Study notes: a nanobody against a peptidase S24/S26 domain

The target is a peptidase S24/S26A/S26B/S26C domain-containing protein from Ruthenibacterium lactatiformans, possibly one domain of it. The binder is a nanobody of 126 residues. Both are numbered sequentially along the chain shown, not by an antibody scheme.

Target sequence: MSEQKKWEDSFTRTMNLEMNSVTARADFLIPVDKSLEPFYSVDDIIMIQSQPDVFEGEQGMFLIDGKPFVKIRRKDHLESLQPHIPPVPLGPNVVCKGKVIGVVAPEWIESELKPLSTSGDEK
Starting nanobody sequence: QVQLQESGGGLVQAGGSLRLSCAASGGTSRLFTWAWFRQAPGKAREFAAGIDTLLGTTDYEDSVKGRFTISRDNAKNTMYLQMNSLKPEDTAVYYCAAVDVVPLKGGRDPSKYDYWGKGTQVTVSS

Backbone model:
Amino acid sequence: MSEQKKWEDSFTRTMNLEMNSVTARADFLIPVDKSLEPFYSVDDIIMIQSQPDVFEGEQGMFLIDGKPFVKIRRKDHLESLQPHIPPVPLGPNVVCKGKVIGVVAPEWIESELKPLSTSGDEK
Amino acid sequence: QVQLQESGGGLVQAGGSLRLSCAASGGTSRLFTWAWFRQAPGKAREFAAGIDTLLGTTDYEDSVKGRFTISRDNAKNTMYLQMNSLKPEDTAVYYCAAVDVVPLKGGRDPSKYDYWGKGTQVTVSS
């Protein structure tokens, strides 16, 4: 194993999220995946404020058959951000978990390396 | 559907060590927040340790801090709990829990986790 590979296996990357008036409203983070492109970039982190519903036209986080998705609320269905993905009818299998309130700004994140074998080193 | 499977539980003498594993299978969701909860006989289920893979943070309940280490192997989609210096008070059923978001508040609250394993028994004899 190369020294760089061994060193990388000994560390993990952590990110510290800045607490400010925007991030304080967020209850959840959702990293973007390919299903949200091109409206979001793959490195984006979406902030969700917990609430039981969102208004028509708003983006929300919904559990559909227990899996989380970001969709646009319409009167009787959820619309995908990507074109050509079929809409999801509202029904008992759909639960709103919250409203999308924005994307984490890159300047709100600080990264640091942390040893993998830490075991509560803080006394 | 996402399924969590614990392993590594068993009987160990006080002062000994065990390593629990929790493997996720099924579903297409990425699991970002993982935790171990434990339930001793006659007691409520309580948070033991948690980790999130987006921010890379760990959290430990005070009674296990310094003795337990939570970690994750991203390539294997598996979480581990290394338990050292075990005490009889650590005797419990240990549950793996996970969710495909990163809760910013109440990460020790069981209601924040959507997926649960069936538990693995850890027994520490004196």

The site is mostly a greasy strand surface on the target: Met15, Leu17, Phe28, Leu29, Ile30, Pro31, Ile45 and Met61, with Pro68 at one side. Polar features lie at its edge, including the charged Asp27 and Lys67 and the exposed backbone of Ala24 and Gly66. The nanobody covers it with Phe32 from CDR1, Leu54 and Leu55 from CDR2, and a long CDR3 running through Val101, Val102, Leu104 and Lys105.

Every structure and outcome here comes from a structure prediction model; none has been tested at the bench. Each variant is compared with the template, meaning the best design so far.

1. Problem: In the template, the backbone of binder Val102 hydrogen-bonds to the backbone of target Leu29. Is V102A expected to be affinity-enhancing or affinity-reducing?
Solution: Expected to be reducing, by a large margin, so the template stays. The model no longer settles on a binding pose, so there are no new contacts to read. Alanine can keep a backbone bond in principle, so the likely loss is the greasy bulk of valine.

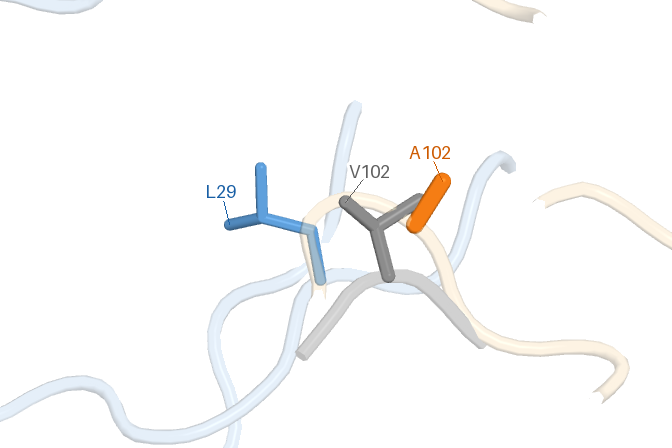
V102A laid onto the template's pose, with target Leu29; the old side chain is gray, the new one orange and the target's residues blue. Dashes in these pictures mark polar contacts in a single prediction; only those that persist from model to model count as bonds in the text.

2. Problem: Val102 makes the same backbone bond to Leu29, while the side chain of binder Lys105 hydrogen-bonds to the backbone of target Ala24 and forms a salt bridge with target Asp27. Is this binder improved by V102M/K105E?
Solution: It appears not; predicted binding worsens greatly, and the template stays. No reliable pose emerges. Glutamate would set a negative charge against Asp27, which probably hurts, but the two changes came together and their shares can't be separated.

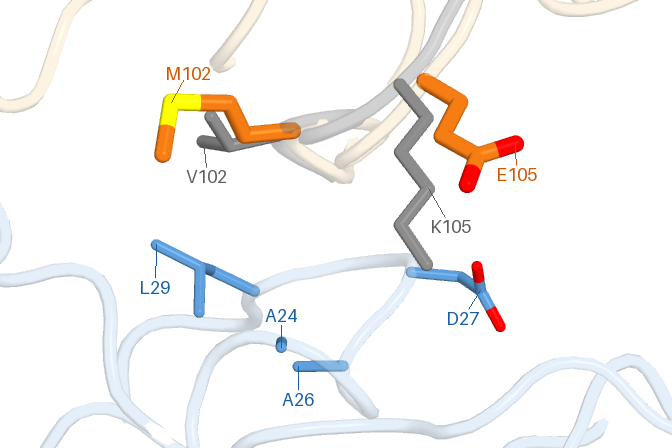
V102M/K105E laid onto the template's pose, with target Ala24, Ala26, Asp27 and Leu29.

3. Problem: Binder Phe32 rests against target Pro31, and binder Leu54 nestles among target Leu29, Pro31 and Ile45. Does the F32P/L54R variant lose or gain affinity relative to the template?
Solution: It is predicted to lose affinity, heavily, and the template stays. The model can't place the variant with confidence. A charged arginine suits greasy surroundings poorly, and proline gives up an aromatic ring; which change matters more is unknown.

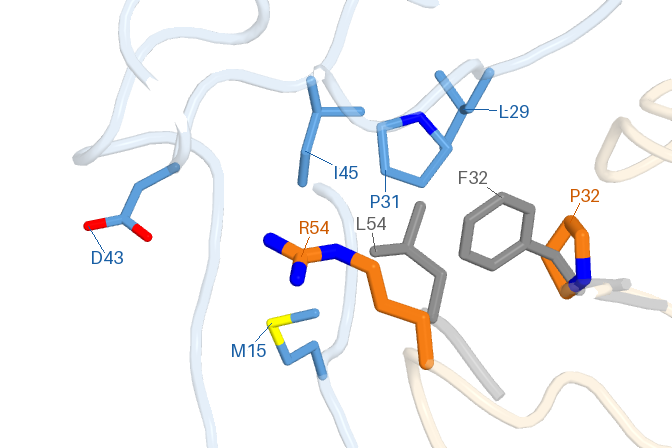
F32P/L54R laid onto the template's pose, with target Met15, Leu29, Pro31, Asp43 and Ile45.

4. Problem: Assume L54F were introduced, alone this time, where Leu54 touches target Leu29, Pro31 and Ile45. Is binding to the target predicted to drop?
Solution: Yes, predicted to drop, and far. The template stays. Again the pose is too uncertain to list contacts. Phenylalanine is just as greasy as leucine, so its larger, flat ring is the likelier trouble: this spot seems to care about size as well as polarity.

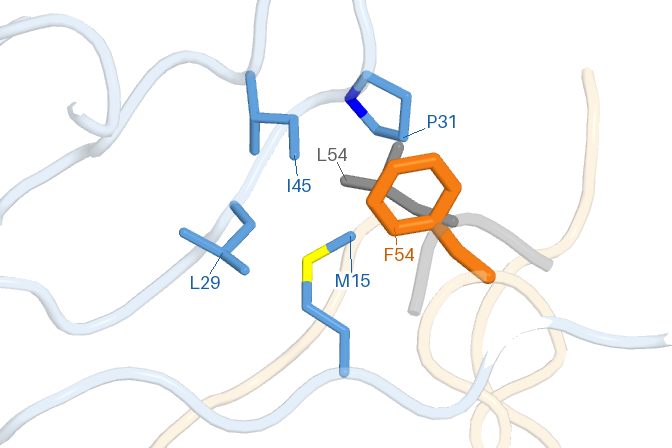
L54F, with target Met15, Leu29, Pro31 and Ile45.

5. Problem: Binder Thr28, in CDR1, only grazes target Lys67. What is the expected binding outcome of T28Q?
Solution: Probably unchanged binding, so the template stays. Glutamine finds no lasting contact with the target. Little was touched before and little is touched after, which fits a position at the margin of the interface.

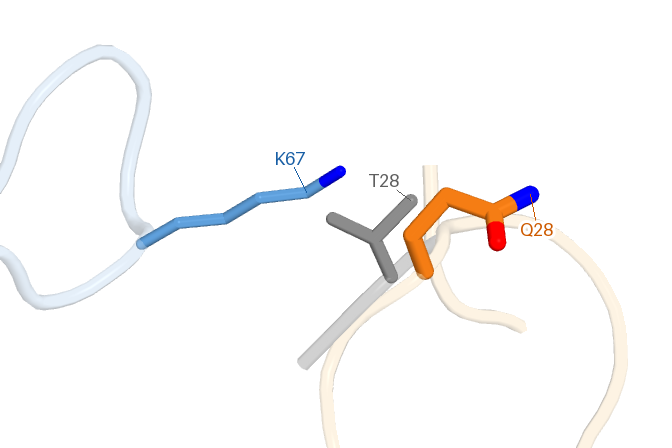
T28Q, with target Lys67.

6. Problem: Binder Leu55 packs against target Met15 and Leu29, and its backbone hydrogen-bonds to the backbone of Met15. What happens to binding in the L55S variant?
Solution: It likely goes down, and the template stays. The prediction gives no dependable pose. Serine is small and polar, so it probably can't replace the greasy contact that leucine makes.

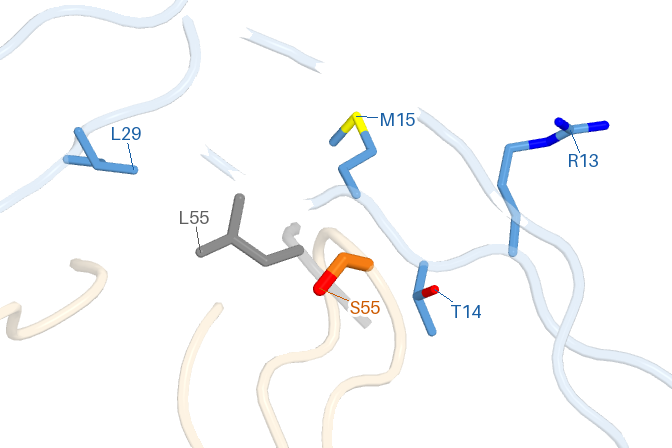
L55S laid onto the template's pose, with target Arg13, Thr14, Met15 and Leu29.

7. Problem: The Lys105 side chain reaches the backbone of target Ala24 and pairs its charge with target Asp27. Is K105N, on its own, expected to be affinity-enhancing or affinity-reducing?
Solution: Expected to be reducing, strongly; the template stays. The variant has no trustworthy pose. Asparagine is shorter and uncharged, so it can't form the salt bridge with Asp27, the likeliest reason for the fall.

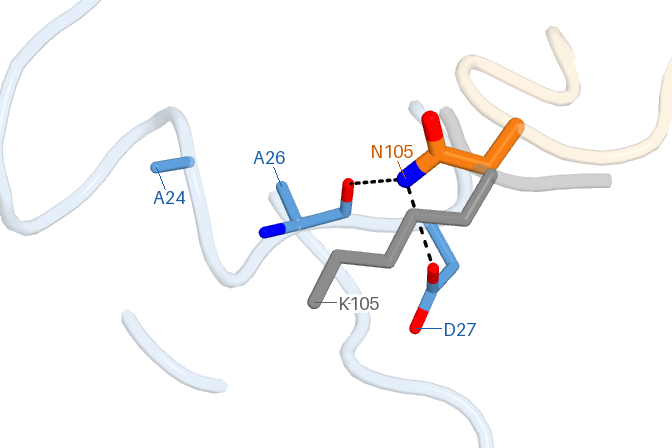
K105N, with target Ala24, Ala26 and Asp27.

8. Problem: Binder Leu104 packs among target Leu17, Ala26, Asp27 and Leu29, and its backbone bonds to the backbone of Asp27. Is this binder improved by L104N?
Solution: It appears not; predicted binding worsens by a wide margin, and the template stays. Where the variant would sit is unclear. Asparagine is polar, so it probably pays a price for being buried beside greasy neighbors.

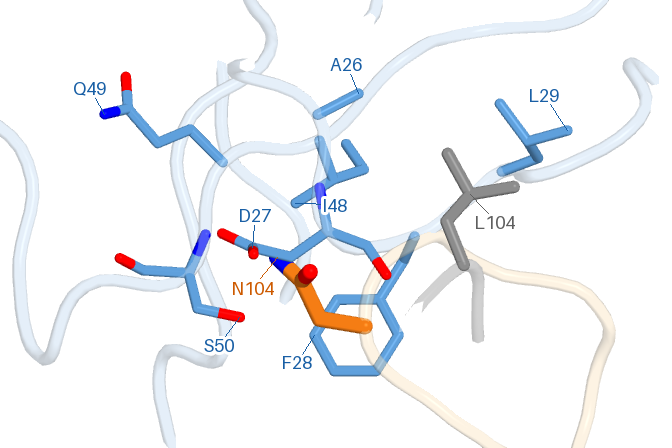
L104N laid onto the template's pose, with target Ala26, Asp27, Phe28, Leu29, Ile48, Gln49 and Ser50.

9. Problem: At the same Leu104, with the same neighbors, does the L104R variant lose or gain affinity relative to the template?
Solution: It is predicted to lose affinity, and the template stays. The pose is again unsettled. Arginine could in principle attract the negative Asp27, but any such gain apparently doesn't make up for the lost greasy side chain.

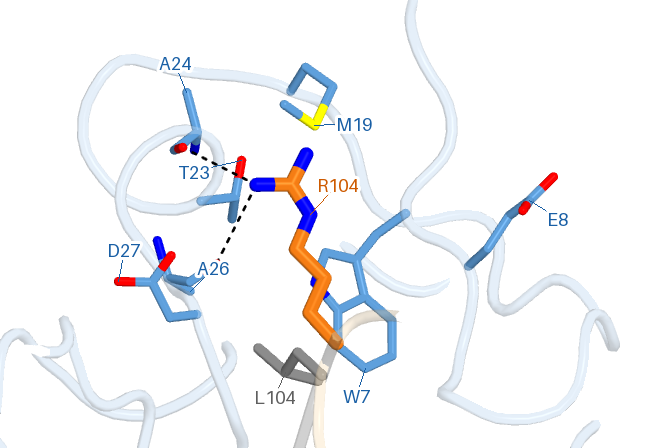
L104R, with target Trp7, Glu8, Met19, Thr23, Ala24, Ala26 and Asp27.

10. Problem: Binder Val101 sits in CDR3 against target Phe28, Ile30 and Met61. Assume V101P were introduced. Is binding to the target predicted to drop?
Solution: Yes, predicted to drop, and far; the template stays. No firm pose comes back. Proline is still greasy, but it stiffens the backbone, which may keep the loop from holding its shape.

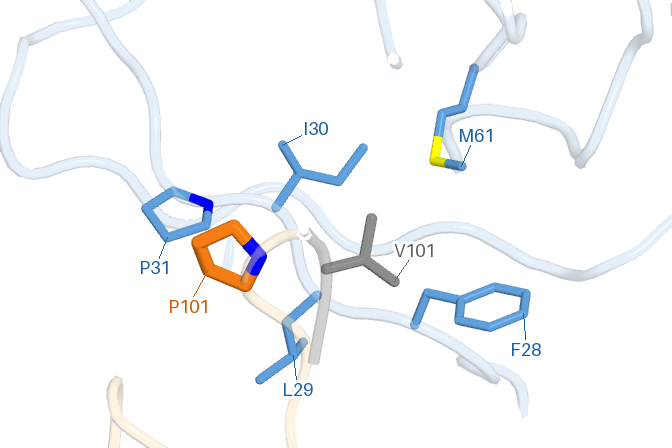
V101P laid onto the template's pose, with target Phe28, Leu29, Ile30, Pro31 and Met61.

11. Problem: Leu55 packs on target Met15 and Leu29 and bonds backbone to backbone with Met15, while binder Asp100 lies against target Pro68. What is the expected binding outcome of L55T/D100T?
Solution: Probably diminished binding, so the template stays. The model is unsure of the pose. Threonine offers less greasy surface than leucine at 55, a plausible cause, though the change at 100 may contribute too.

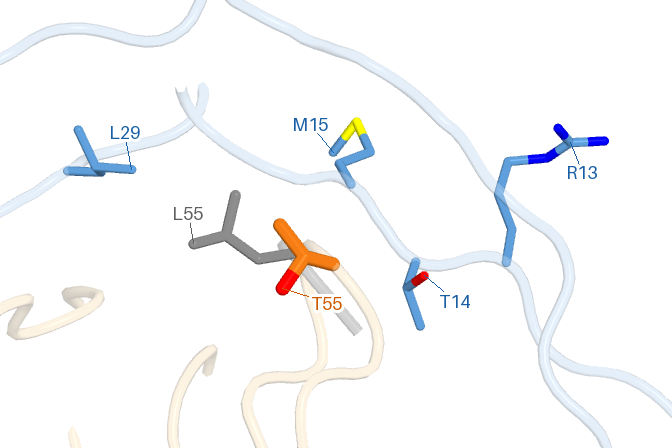
L55T/D100T laid onto the template's pose, showing L55T with target Arg13, Thr14, Met15 and Leu29.

12. Problem: Binder Lys112, late in CDR3, has no lasting contact with the target. What happens to binding in the K112L variant?
Solution: It likely goes up, and K112L joins the template. Leu112 lightly touches target Phe28, while the side chain of binder Tyr115 loses its hydrogen bond to the backbone of Gly66. A greasy residue probably suits the neighborhood of Phe28 better than a charged one, though so light a touch explains the gain only in part.

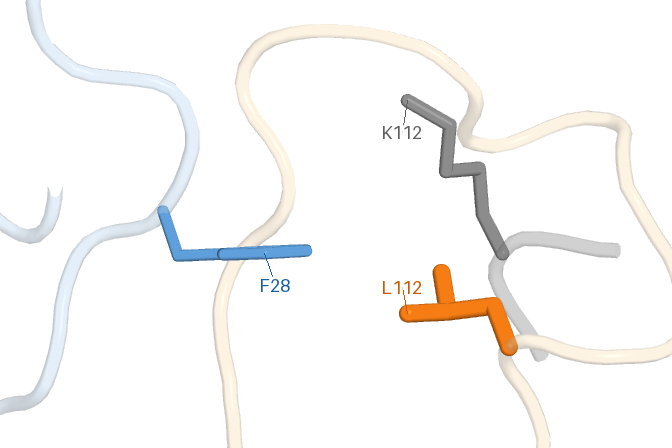
K112L, with target Phe28.

13. Problem: Binder Thr53 has no steady contact, and binder Pro103 only skims target Asp27 and Phe28. Is T53D/P103I expected to be affinity-enhancing or affinity-reducing?
Solution: Expected to be enhancing, and both changes join the template. Ile103 now packs on Phe28; Asp53 still touches nothing steadily. Elsewhere, binder Arg30 loses a hydrogen bond to the backbone of Pro31 and a salt bridge with Asp33, and Leu54 leaves Leu29. The new greasy contact is a likely help, but the trial doesn't separate the two changes.

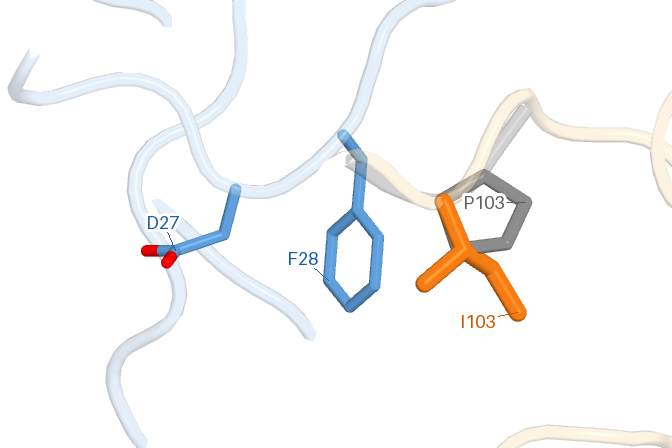
P103I from the T53D/P103I variant, with target Asp27 and Phe28.

14. Problem: Binder Tyr115 now merely brushes target Gly66. Is this binder improved by Y115L?
Solution: It appears so, by prediction, and Y115L joins the template. Leu115 has no steady contact of its own, but the whole pose shifts. Leu54 gains a backbone bond with Met15, Asn74 a hydrogen bond with Thr12, and Val99 a contact with Pro68. In exchange, Leu54 leaves Ile45, Leu55 loses its backbone bond to Met15, and Val101 leaves Met61. The contacts don't settle why the balance is favorable.

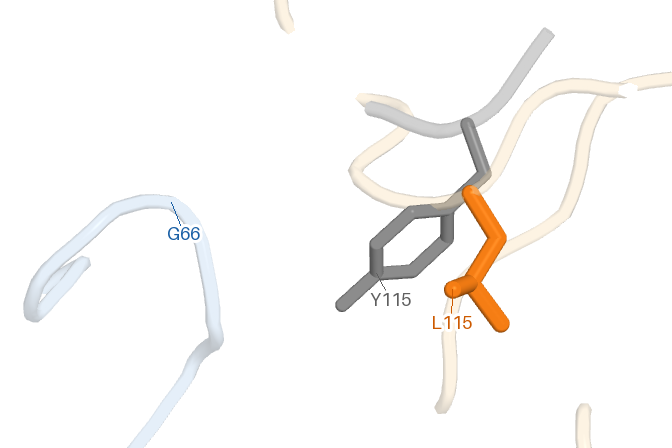
Y115L, with target Gly66.

15. Problem: Ile103 in the template packs on target Phe28. Does the I103F variant lose or gain affinity relative to the template?
Solution: It is predicted to lose affinity, by a large margin, and isoleucine stays. Phe103 still packs on Phe28, but Asn74 loses Thr12, Val99 loses Pro68, and Asp100 loses a salt bridge with Lys67. The bulkier ring may crowd the site and disturb these neighbors.

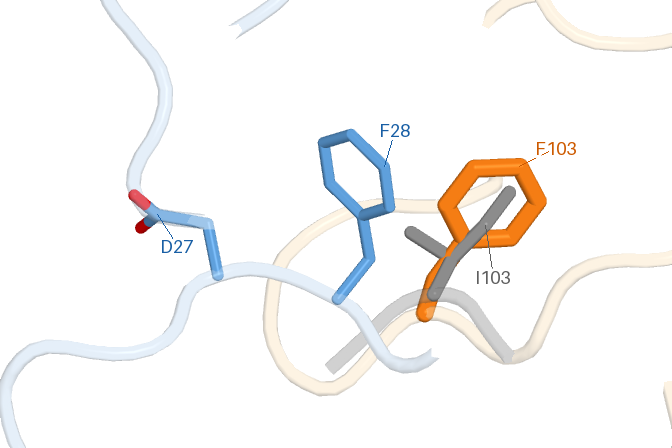
I103F, with target Asp27 and Phe28.

16. Problem: Binder Asp52, in CDR2, makes no steady contact. Assume D52N were introduced. Is binding to the target predicted to drop?
Solution: No, predicted to stay level, so the template is unchanged. Asn52 touches nothing steadily either. Val101 picks up Phe28 and Met61, while the Asn74 bond to Thr12 and the Asp100 salt bridge with Lys67 disappear; these shifts seem to cancel out.

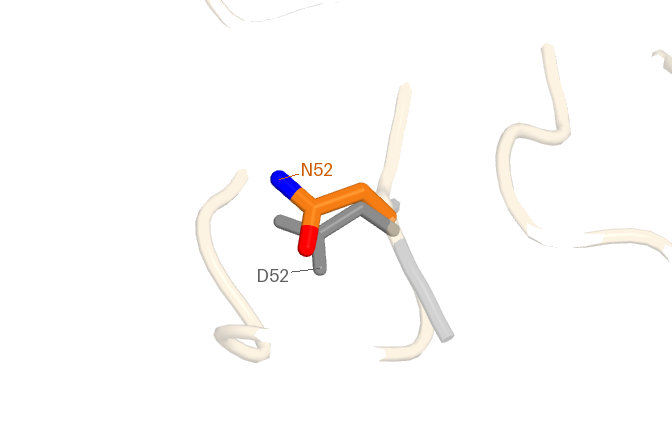
D52N, with no target residue close enough to be drawn.

17. Problem: Val101 in the template packs on target Ile30 and Pro68. What is the expected binding outcome of V101I?
Solution: Probably improved binding, and V101I joins the template. Ile101 packs on Phe28, Ile30, Met61 and Pro68. The Asn74 bond to Thr12, the Asp100 salt bridge with Lys67 and the contact of Leu104 with Phe28 are lost. Isoleucine is slightly larger and just as greasy, so its wider contact probably outweighs those losses.

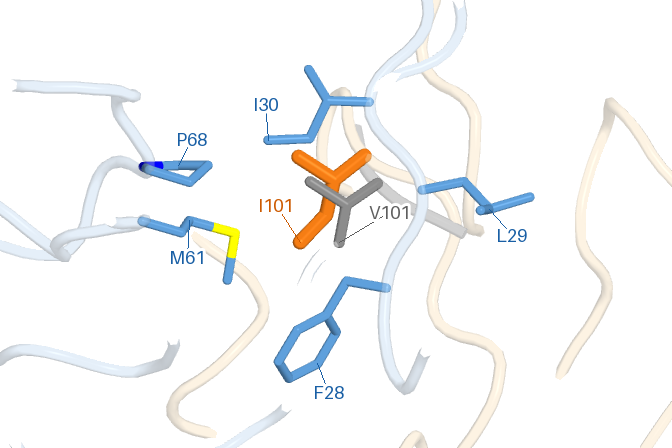
V101I, with target Phe28, Leu29, Ile30, Met61 and Pro68.

18. Problem: Leu104 packs on target Ala26, Asp27 and Leu29 and keeps its backbone bond to Asp27, while binder Ser111 grazes target Leu63 and Lys97. What happens to binding in the L104F/S111N variant?
Solution: It likely goes down, and a long way, so the template stays. The variant yields no pose worth reading. Phenylalanine may be too bulky for the space leucine fills, but the change at 111 came along with it, so the blame can't be assigned.

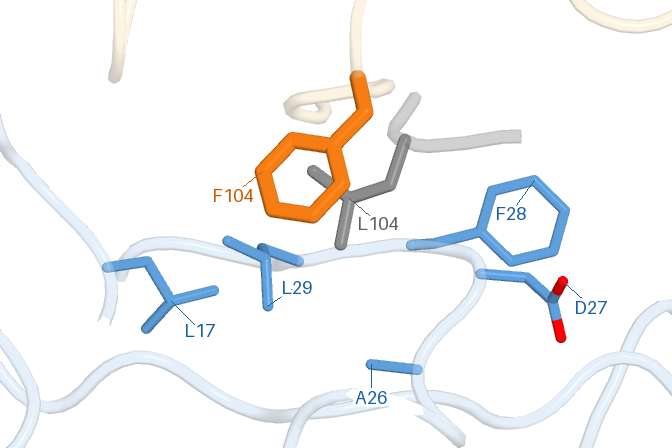
L104F from the L104F/S111N variant, laid onto the template's pose, with target Leu17, Ala26, Asp27, Phe28 and Leu29.

The best design overall is the V101I variant, which carries T53D, V101I, P103I, K112L and Y115L. It is predicted to bind far better than the starting nanobody, with a confidently modelled interface.

Final nanobody sequence: QVQLQESGGGLVQAGGSLRLSCAASGGTSRLFTWAWFRQAPGKAREFAAGIDDLLGTTDYEDSVKGRFTISRDNAKNTMYLQMNSLKPEDTAVYYCAAVDIVILKGGRDPSLYDLWGKGTQVTVSS

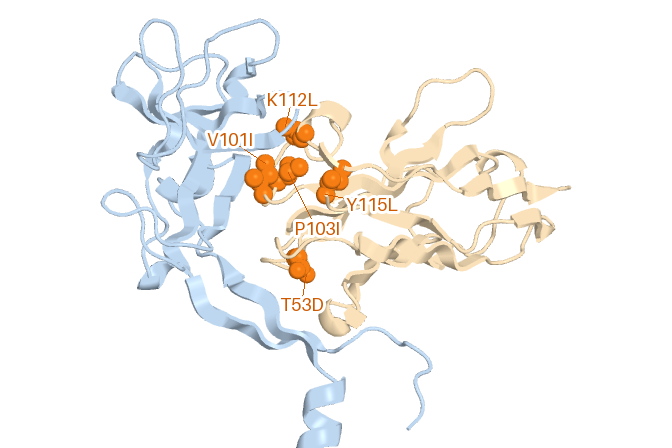
The whole final complex, target pale blue and binder pale orange, with the side chains that differ from the start as orange spheres.

What this target wants from a binder

The predictions favor a greasy CDR3 with one well-placed positive charge. Position 101 does best with isoleucine, spread over Phe28, Ile30, Met61 and Pro68; valine is weaker and proline is to be avoided. Position 102 favors valine over alanine, while methionine was tried only alongside K105E. Position 103 appears to suit isoleucine against Phe28, though that change arrived with T53D; phenylalanine there is clearly disfavored. Position 104 wants leucine, not asparagine or arginine, and phenylalanine remains doubtful because it came with S111N.

Position 105 wants lysine, to pair with Asp27 and reach the backbone of Ala24. Losing the charge is predicted to be costly, and reversing it looks unwise, though that was never tried alone.

In CDR2, keep leucine at 54 and 55. Phenylalanine fails at 54 and serine at 55; arginine at 54 and threonine at 55 look poor too, but each was tested with a second change. Phe32 rests on Pro31 and is worth keeping, though its own weight was never isolated.

Leucine is favored over lysine at 112 and over tyrosine at 115, even though the reason at 115 is unclear. Positions 28 and 52 tolerated the single changes tried, so they seem to offer little leverage. Overall, the predictions favor greasy side chains of the right size: polar replacements in the core fare badly, and extra bulk often does too.